User: What surface does this minibinder cover on its target, the purple acid phosphatase N-terminal domain-containing protein from Candidatus Taylorbacteria?

Target, possibly a single domain: MSTEVFSSTTNSATIQWLTNEPARSRILYSTTYPFVYDFAATVADPLPFDLMQEVILANLNPNTAYFYVRESTDLTNNVQLTTARTFRTGQ

Starting binder: MKRKDRRRFEELFKEWRKIKKEMEKEYYRRLRSGRYKSKEEVIEELEEEHDEPLRELRRDVREFLRELEEDER

The predicted pose of the binder on its target:
Amino acid sequence: MSTEVFSSTTNSATIQWLTNEPARSRILYSTTYPFVYDFAATVADPLPFDLMQEVILANLNPNTAYFYVRESTDLTNNVQLTTARTFRTGQ
Amino acid sequence: MKRKDRRRFEELFKEWRKIKKEMEKEYYRRLRSGRYKSKEEVIEELEEEHDEPLRELRRDVREFLRELEEDER
């Protein structure tokens, strides 16, 4: 089940989701398709583990397509990655 | 997600963000003070200080997730 809520402006994006157990999170994102992990920029949630995940991508270019992947890591260091999703910032 | 569920989701994140912002402000202030042995010590203290609202929020989130799961059956 996906609990992701997404919003964006001309120069930012906010990705929010819920986990059923404590996790730490980051978003890997880029303008390049197909998505290449080694070239992706990353933004992490700065505070430790909780059920509510929020990552804000700042200083994005306007009217630009981005691809992103959510990364969640639980307390036992199990990592979960989503498939890539896409959005375009506003003008 | 249904409109009622989206509104509840937003309420939960609003409450979380309020707590998180307060904790982040104190986290950086305490780190700068030089009075702590590590960042983990600061985090533990702040979590203890916010224990009740964090526990309440976690309970609400888990209840919300259960309700979403039931609605999708």
């Amino acid at each position: 089940m996906s609990t992701e809520v997404f919003s964006s402006t001309t120069n930012s994006a906010t990705i929010q989701w819920l986990t059923n157990e404590p996790a730490r999170s980051r978003i890997l994102y880029s303008t390049t398709y197909p998505f290449v992990y080694d070239f992706a920029a990353t933004v992490a949630d700065p505070l430790p583990f909780d059920l509510m995940q929020e990552v804000i991508l700042a200083n994005l270019n306007p009217n630009t397509a981005y691809f992103y992947v959510r990364e969640s890591t639980d307390l036992t260091n199990n990592v979960q990655l989503t498939t890539a999703r896409t959005f375009r910032t506003g003008q | 997600m249904k409109r009622k569920d989206r509104r509840r989701f937003e309420e939960l994140f609003k409450e979380w963000r309020k707590i998180k912002k307060e904790m982040e402000k104190e986290y950086y202030r305490r780190l700068r003070s030089g009075r702590y042995k590590s960042k983990e010590e600061v985090i533990e203290e702040l979590e203890e200080e916010h224990d009740e609202p964090l526990r309440e929020l976690r309970r609400d989130v888990r209840e919300f997730l259960r309700e979403l799961e039931e609605d999708e059956r």

Expert: Its two helices cover a strand surface around the target's Val5, Gln16, Leu18, Met52 and Glu54, plus the loop from Pro46 to Leu51. All structures and outcomes here are predictions, with no measured affinities behind them. Each candidate edits the parent, the best binder so far.

User: What do L54D and E69K do? Both binder residues sit in helix 2, Leu54 grazing the target's Asp50 and Glu69 its Met1.

Expert: The modelled interface is about as good as before, so the parent stays. Lys69 packs against target Met1, while Asp54 makes no steady contact. At target Asp50, a hydrogen bond from binder Trp16 replaces the salt bridge from Arg58, perhaps an even trade.

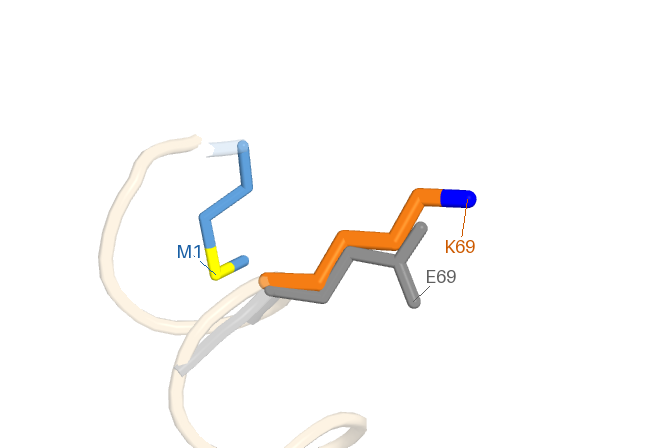
E69K beside target Met1, with the old side chain gray, the new one orange and target residues blue. The close-ups each come from a single predicted structure, whose polar contacts are dashed; some don't hold up in repeat predictions, and the text doesn't count them.

User: And R17Q with E72L? Arg17, in helix 1, forms a salt bridge with target Glu54, and Glu72, ending helix 2, lies against target Met1.

Expert: That candidate is predicted to bind worse. Gln17 hydrogen-bonds to the same glutamate and Leu72 keeps the methionine contact. Losing the charge pair may cost something, but neither edit is tested alone.

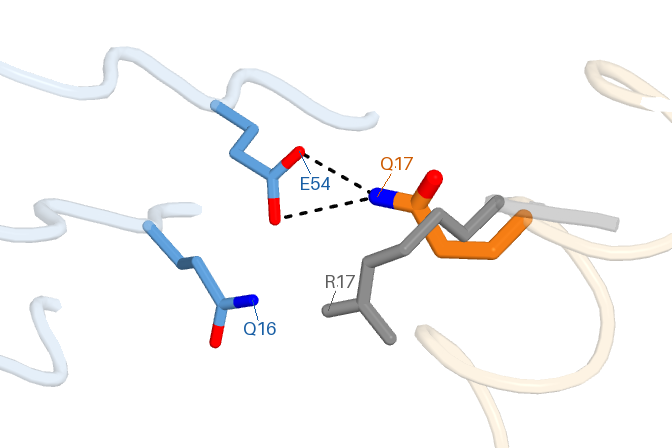
R17Q with target Gln16 and Glu54.

User: In helix 1, Phe13 rests on the target's Gln16, Leu18, Met52, Gln53 and Glu54, while Tyr28 has no steady contact. What about F13A with Y28E?

Expert: They give a predicted loss, and the binder cannot be placed with confidence. Alanine probably leaves bare the patch that the ring covers, though Y28E may contribute.

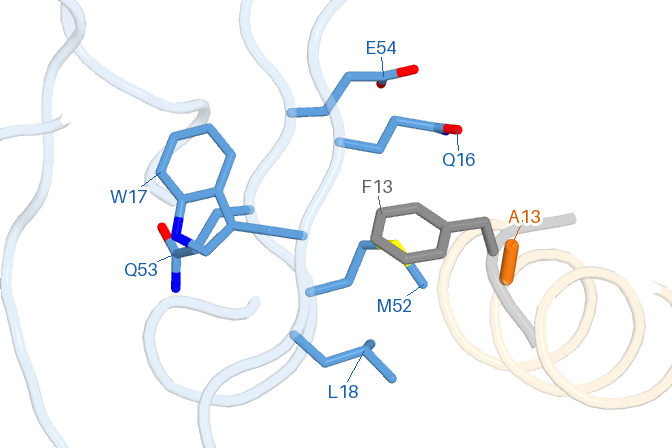
F13A with target Gln16, Leu18, Met52 and Glu54.

User: How about F13M with V61M? Val61, in helix 2, shares target Leu18 and Met52 with Phe13 and also touches target Leu51.

Expert: The pair is predicted to destabilize the complex severely, leaving no reliable binding geometry. Both replacements are hydrophobic, so shape may be the problem: flexible chains replace a flat ring and a compact branch.

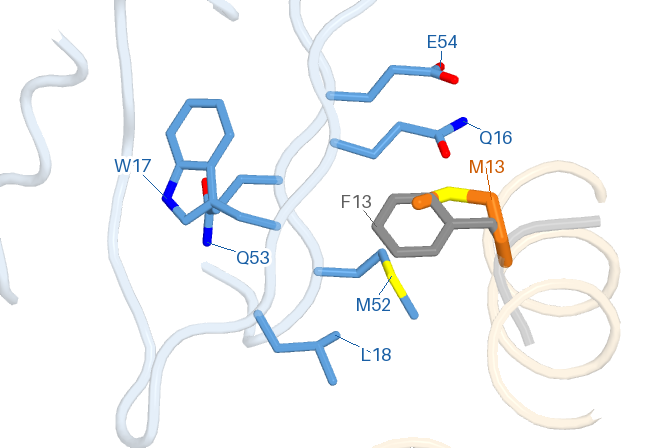
F13M with target Gln16, Leu18 and Met52.

User: What if F13V goes on that same strand patch, with E72M at the contact with target Met1?

Expert: The candidate is inferior by the score, and its placement is uncertain too. Valine is plausibly too short to span the patch, though it is not the only edit.

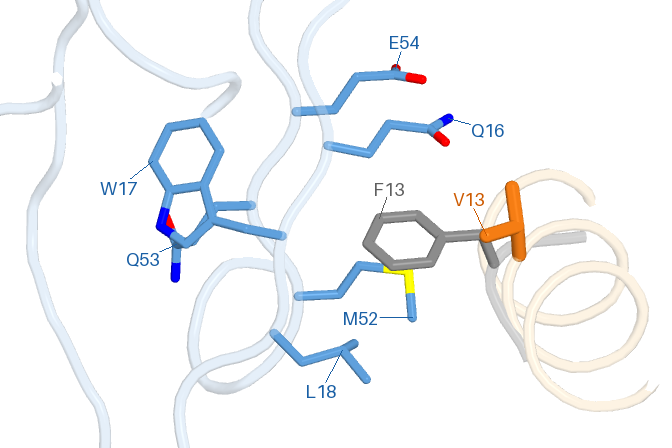
F13V with target Leu18, Met52 and Glu54.

User: Take R17N, E24Y and E72Y together. The original residues contact the target's Glu54, Leu47 and Met1, respectively.

Expert: Predicted binding is essentially unchanged, and the parent stands. Asn17 and Tyr72 only brush their partners, but binder Tyr24 and Tyr27 reach target Pro46, and binder Met23 reaches Leu47. Extra loop packing may offset the missing salt bridge, which is evidently not indispensable.

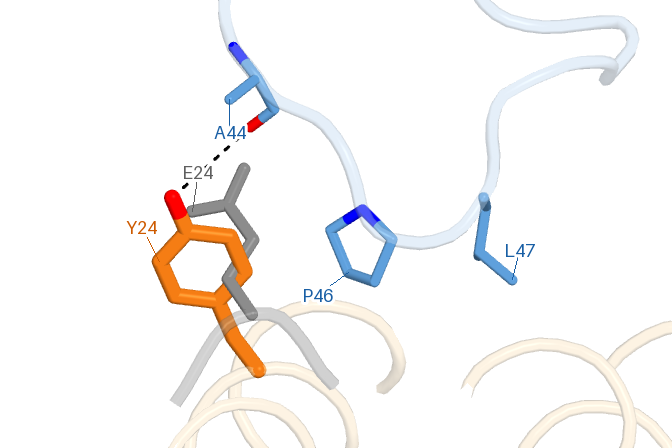
E24Y with target Ala44, Pro46 and Leu47.

User: What about E24M, Y27F and L54R? In helix 1, Glu24 touches target Leu47 and Tyr27 has no steady partner; Leu54 skims target Asp50.

Expert: The modelled interface improves, making this the parent. Met24 and Phe27 both pack against target Pro46 and Leu47, and Arg54 takes over from binder Arg58 in the salt bridge to target Asp50. Nonpolar groups on a nonpolar loop and a positive charge beside an acid both make sense, but the credit cannot be divided.

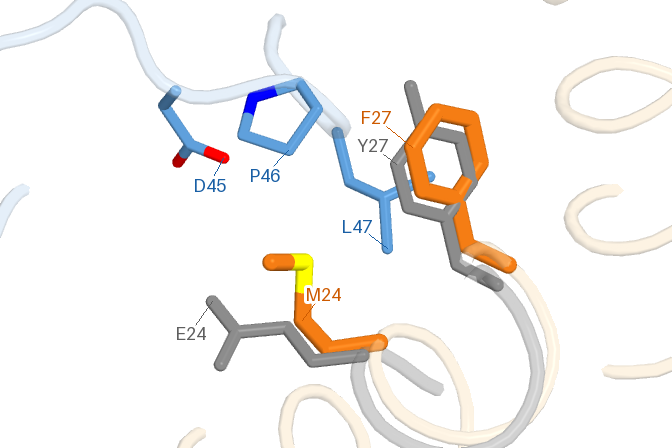
E24M and Y27F with target Asp45, Pro46 and Leu47.

User: How do F13W and L57F fare? Phe13 covers the strand patch, and Leu57, in helix 2, meets the same target Met52.

Expert: They bring a large predicted loss. Both new rings touch that methionine, but Trp13 lacks phenylalanine's contact with target Leu18. Two larger side chains may crowd each other here.

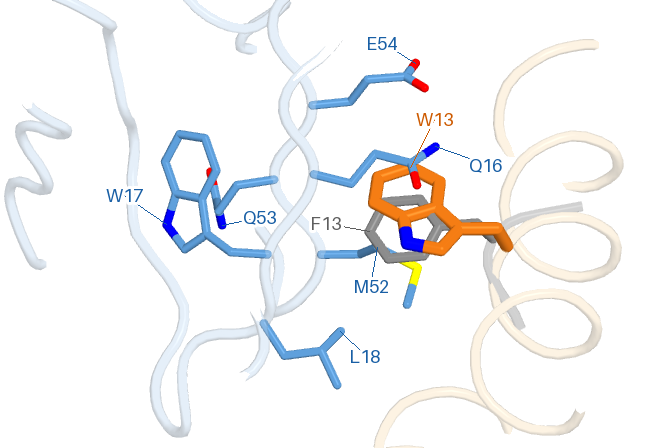
F13W with target Gln16, Leu18, Met52 and Gln53.

User: And L65R with E72D? Leu65, in helix 2, lies on the target's Leu18 and Asn20, and Glu72 on its Met1.

Expert: This one is predicted to bind worse. Arg65 keeps the leucine contact and hydrogen-bonds to the asparagine, but Asp72 has no steady partner, and binder Phe27 leaves target Pro46. Those lost contacts may outweigh the new bond.

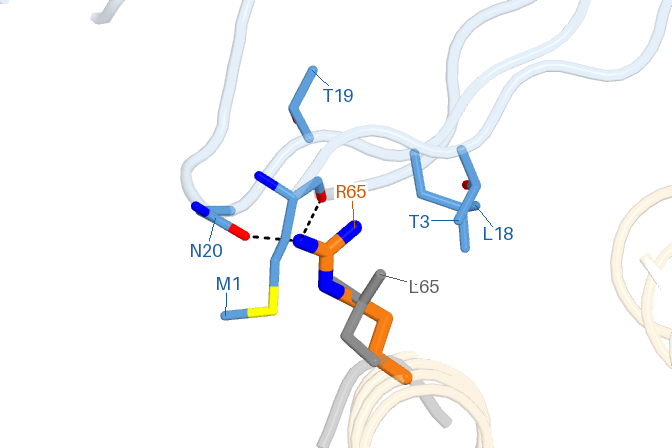
L65R with target Leu18, Thr19 and Asn20.

User: Suppose L65R comes with F9W instead. Phe9, in helix 1, sits on the target's Val5, Gln16 and Leu18.

Expert: That combination is predicted to stabilize the complex and becomes the parent. Trp9 keeps those contacts, adds target Thr3 and Trp17, and hydrogen-bonds to Gln16; Arg65 again bonds to target Asn20. Since L65R also appears in a losing candidate, the broader indole with its NH donor is the likelier source of the gain.

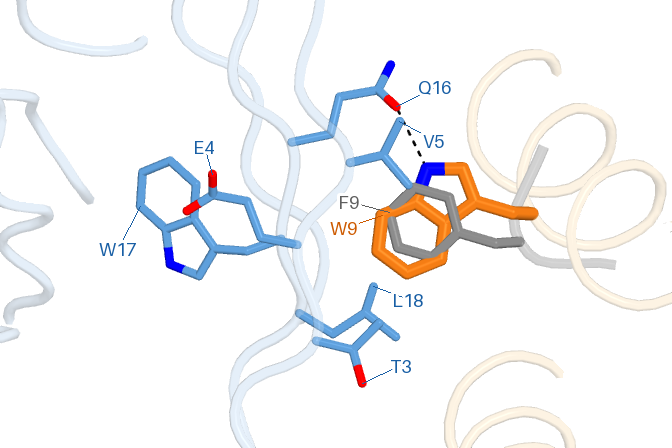
F9W with target Thr3, Val5, Gln16, Trp17 and Leu18.

User: What of L12W, F27L and R54K? Leu12, in helix 1, grazes target Met52, and Phe27 rests on target Leu47. Arg54 touches the target's Pro48, bonds to its Phe49 backbone and pairs with its Asp50.

Expert: The modelled interface deteriorates sharply. Trp12 gains nothing, Leu27 hardly reaches the loop, and Lys54 retains only the salt bridge. This suggests that the loop needs coverage and hydrogen bonding as well as charge, though the three edits share the result.

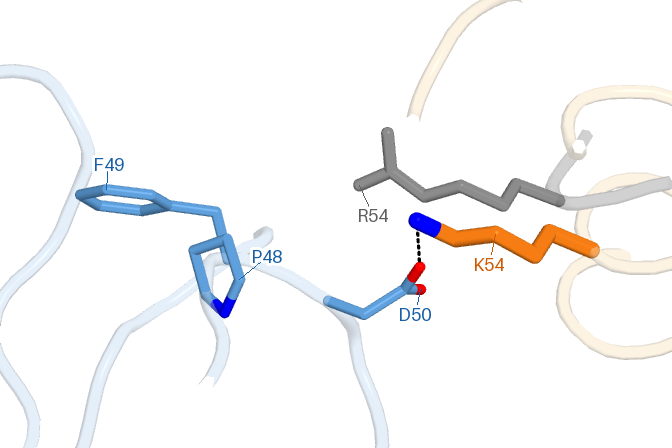
R54K with target Pro48, Phe49 and Asp50.

User: And W9Y with V61L? Trp9 spans the target's strands around Gln16, and Val61 sits against its Leu18, Leu51 and Met52.

Expert: The result is far inferior by the score, with no trustworthy placement. Tyrosine may cover too little, or leucine may not fit. Both candidates that enlarge Val61 lose heavily, although each also changes an aromatic contact.

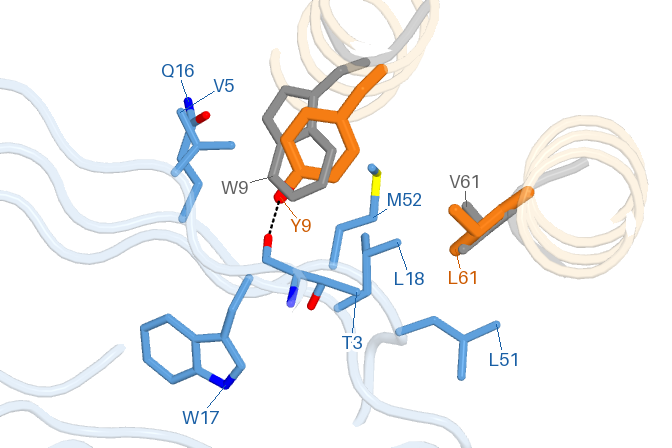
W9Y and V61L with target Val5, Gln16, Leu18, Leu51 and Met52.

User: What happens with Y28M and E47D? Tyr28 has no steady contact, and Glu47, in helix 2, only brushes target Leu47.

Expert: There is no appreciable predicted gain or loss, so neither is kept. Met28 stays off the target and Asp47 skims target Pro48, suggesting both positions are peripheral.

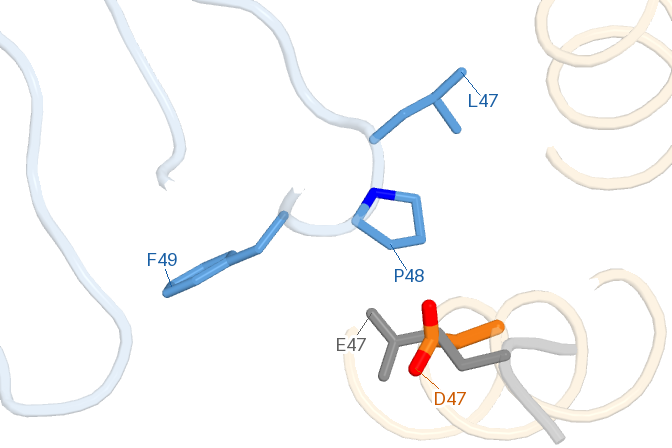
E47D with target Leu47, Pro48 and Phe49.

User: How about M23A, R54H and L68Y? Met23, in helix 1, touches target Leu47, Arg54 holds the loop around target Asp50, and Leu68, in helix 2, meets target Thr3.

Expert: They are predicted to destabilize the complex. Tyr68 keeps its partner, but Ala23 loses contact, and His54 makes neither the salt bridge nor the backbone bond. Shorter side chains probably loosen the hold on the loop.

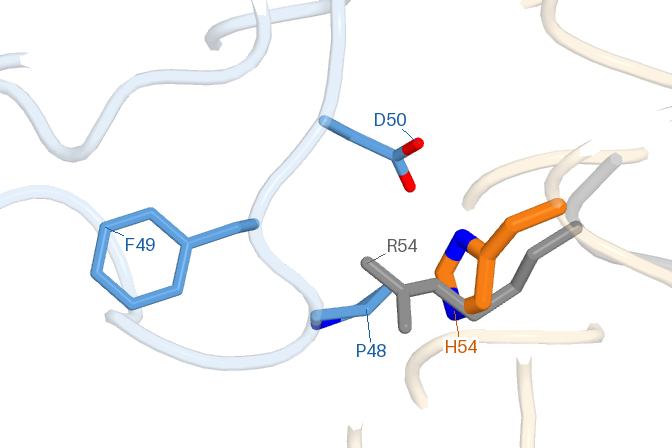
R54H with target Pro48, Phe49 and Asp50.

User: What do W16Y and E22P do in helix 1? Trp16 lies on the target's Pro48, Met52 and Glu54, while Glu22 has no steady contact.

Expert: The candidate is predicted to bind better and becomes the parent. Tyr16 trades target Pro48 for Phe49, which binder Ile19 now touches too, and binder Lys20 bonds to the target's Leu47 backbone. The smaller ring may let the loop settle closer. Pro22 makes no steady contact, but proline can bend a helix, so it may contribute indirectly.

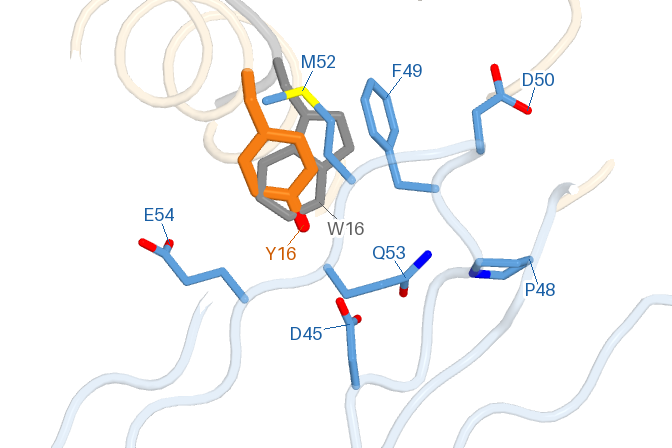
W16Y with target Phe49, Met52 and Glu54.

User: And Y28F with R62F? Tyr28 now grazes target Pro46, and Arg62, in helix 2, lies against target Leu51.

Expert: It is a predicted gain, and both edits are kept. Each phenylalanine has the same partner as before, so the contacts do not explain it. A nonpolar ring may simply suit the target's leucine better than arginine does.

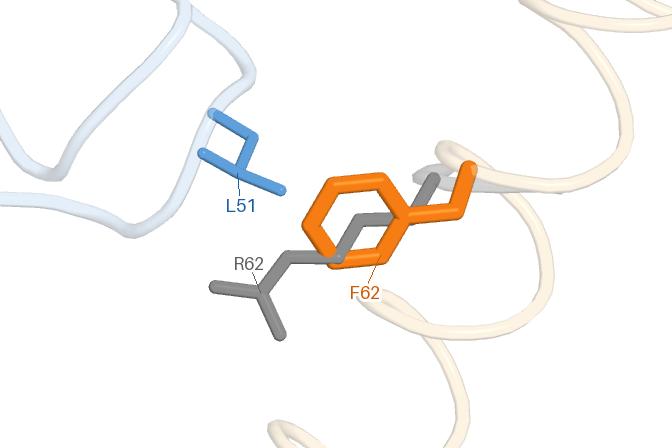
R62F beside target Leu51.

User: Which design is best overall?

Expert: That one, carrying F9W, W16Y, E22P, E24M, Y27F, Y28F, L54R, R62F and L65R. It is predicted to bind far better than the start, with a confidently modelled interface.

Its sequence: MKRKDRRRWEELFKEYRKIKKPMMKEFFRRLRSGRYKSKEEVIEELEEEHDEPRRELRRDVFEFRRELEEDER

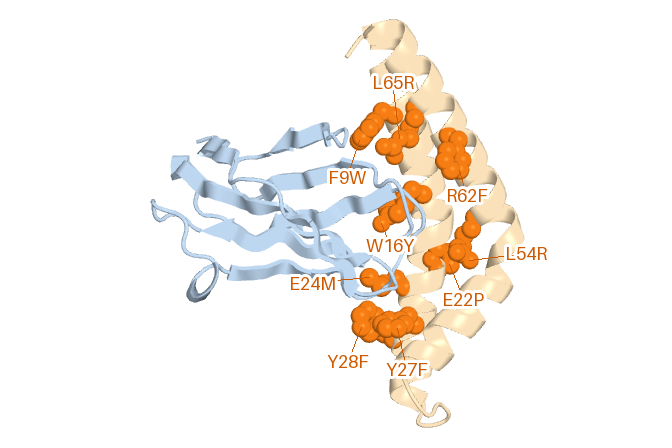
The whole final complex, target pale blue and binder pale orange, with side chains that differ from the start as orange spheres.

User: So what does this target want from a binder?

Expert: The predictions favor a closely fitted hydrophobic center. Binder Trp9 and Phe13 cover the strands around target Gln16 and Leu18, while Leu57 and the compact Val61 meet target Met52. On the loop, they favor nonpolar Met23, Met24 and Phe27 against the target's Pro46 and Leu47, Tyr16 against its Phe49, and Phe62 against its Leu51.

Long, positively charged side chains suit the polar sites: binder Arg17 pairs with target Glu54, Lys20 with target Asp45, and Arg54 and Arg58 with target Asp50, while Arg65 hydrogen-bonds to target Asn20.

The predictions discourage replacing binder Phe13, enlarging Val61 or Leu57, and shortening Met23, Phe27 or Arg54. Because edits always come in groups, each of these preferences remains an inference.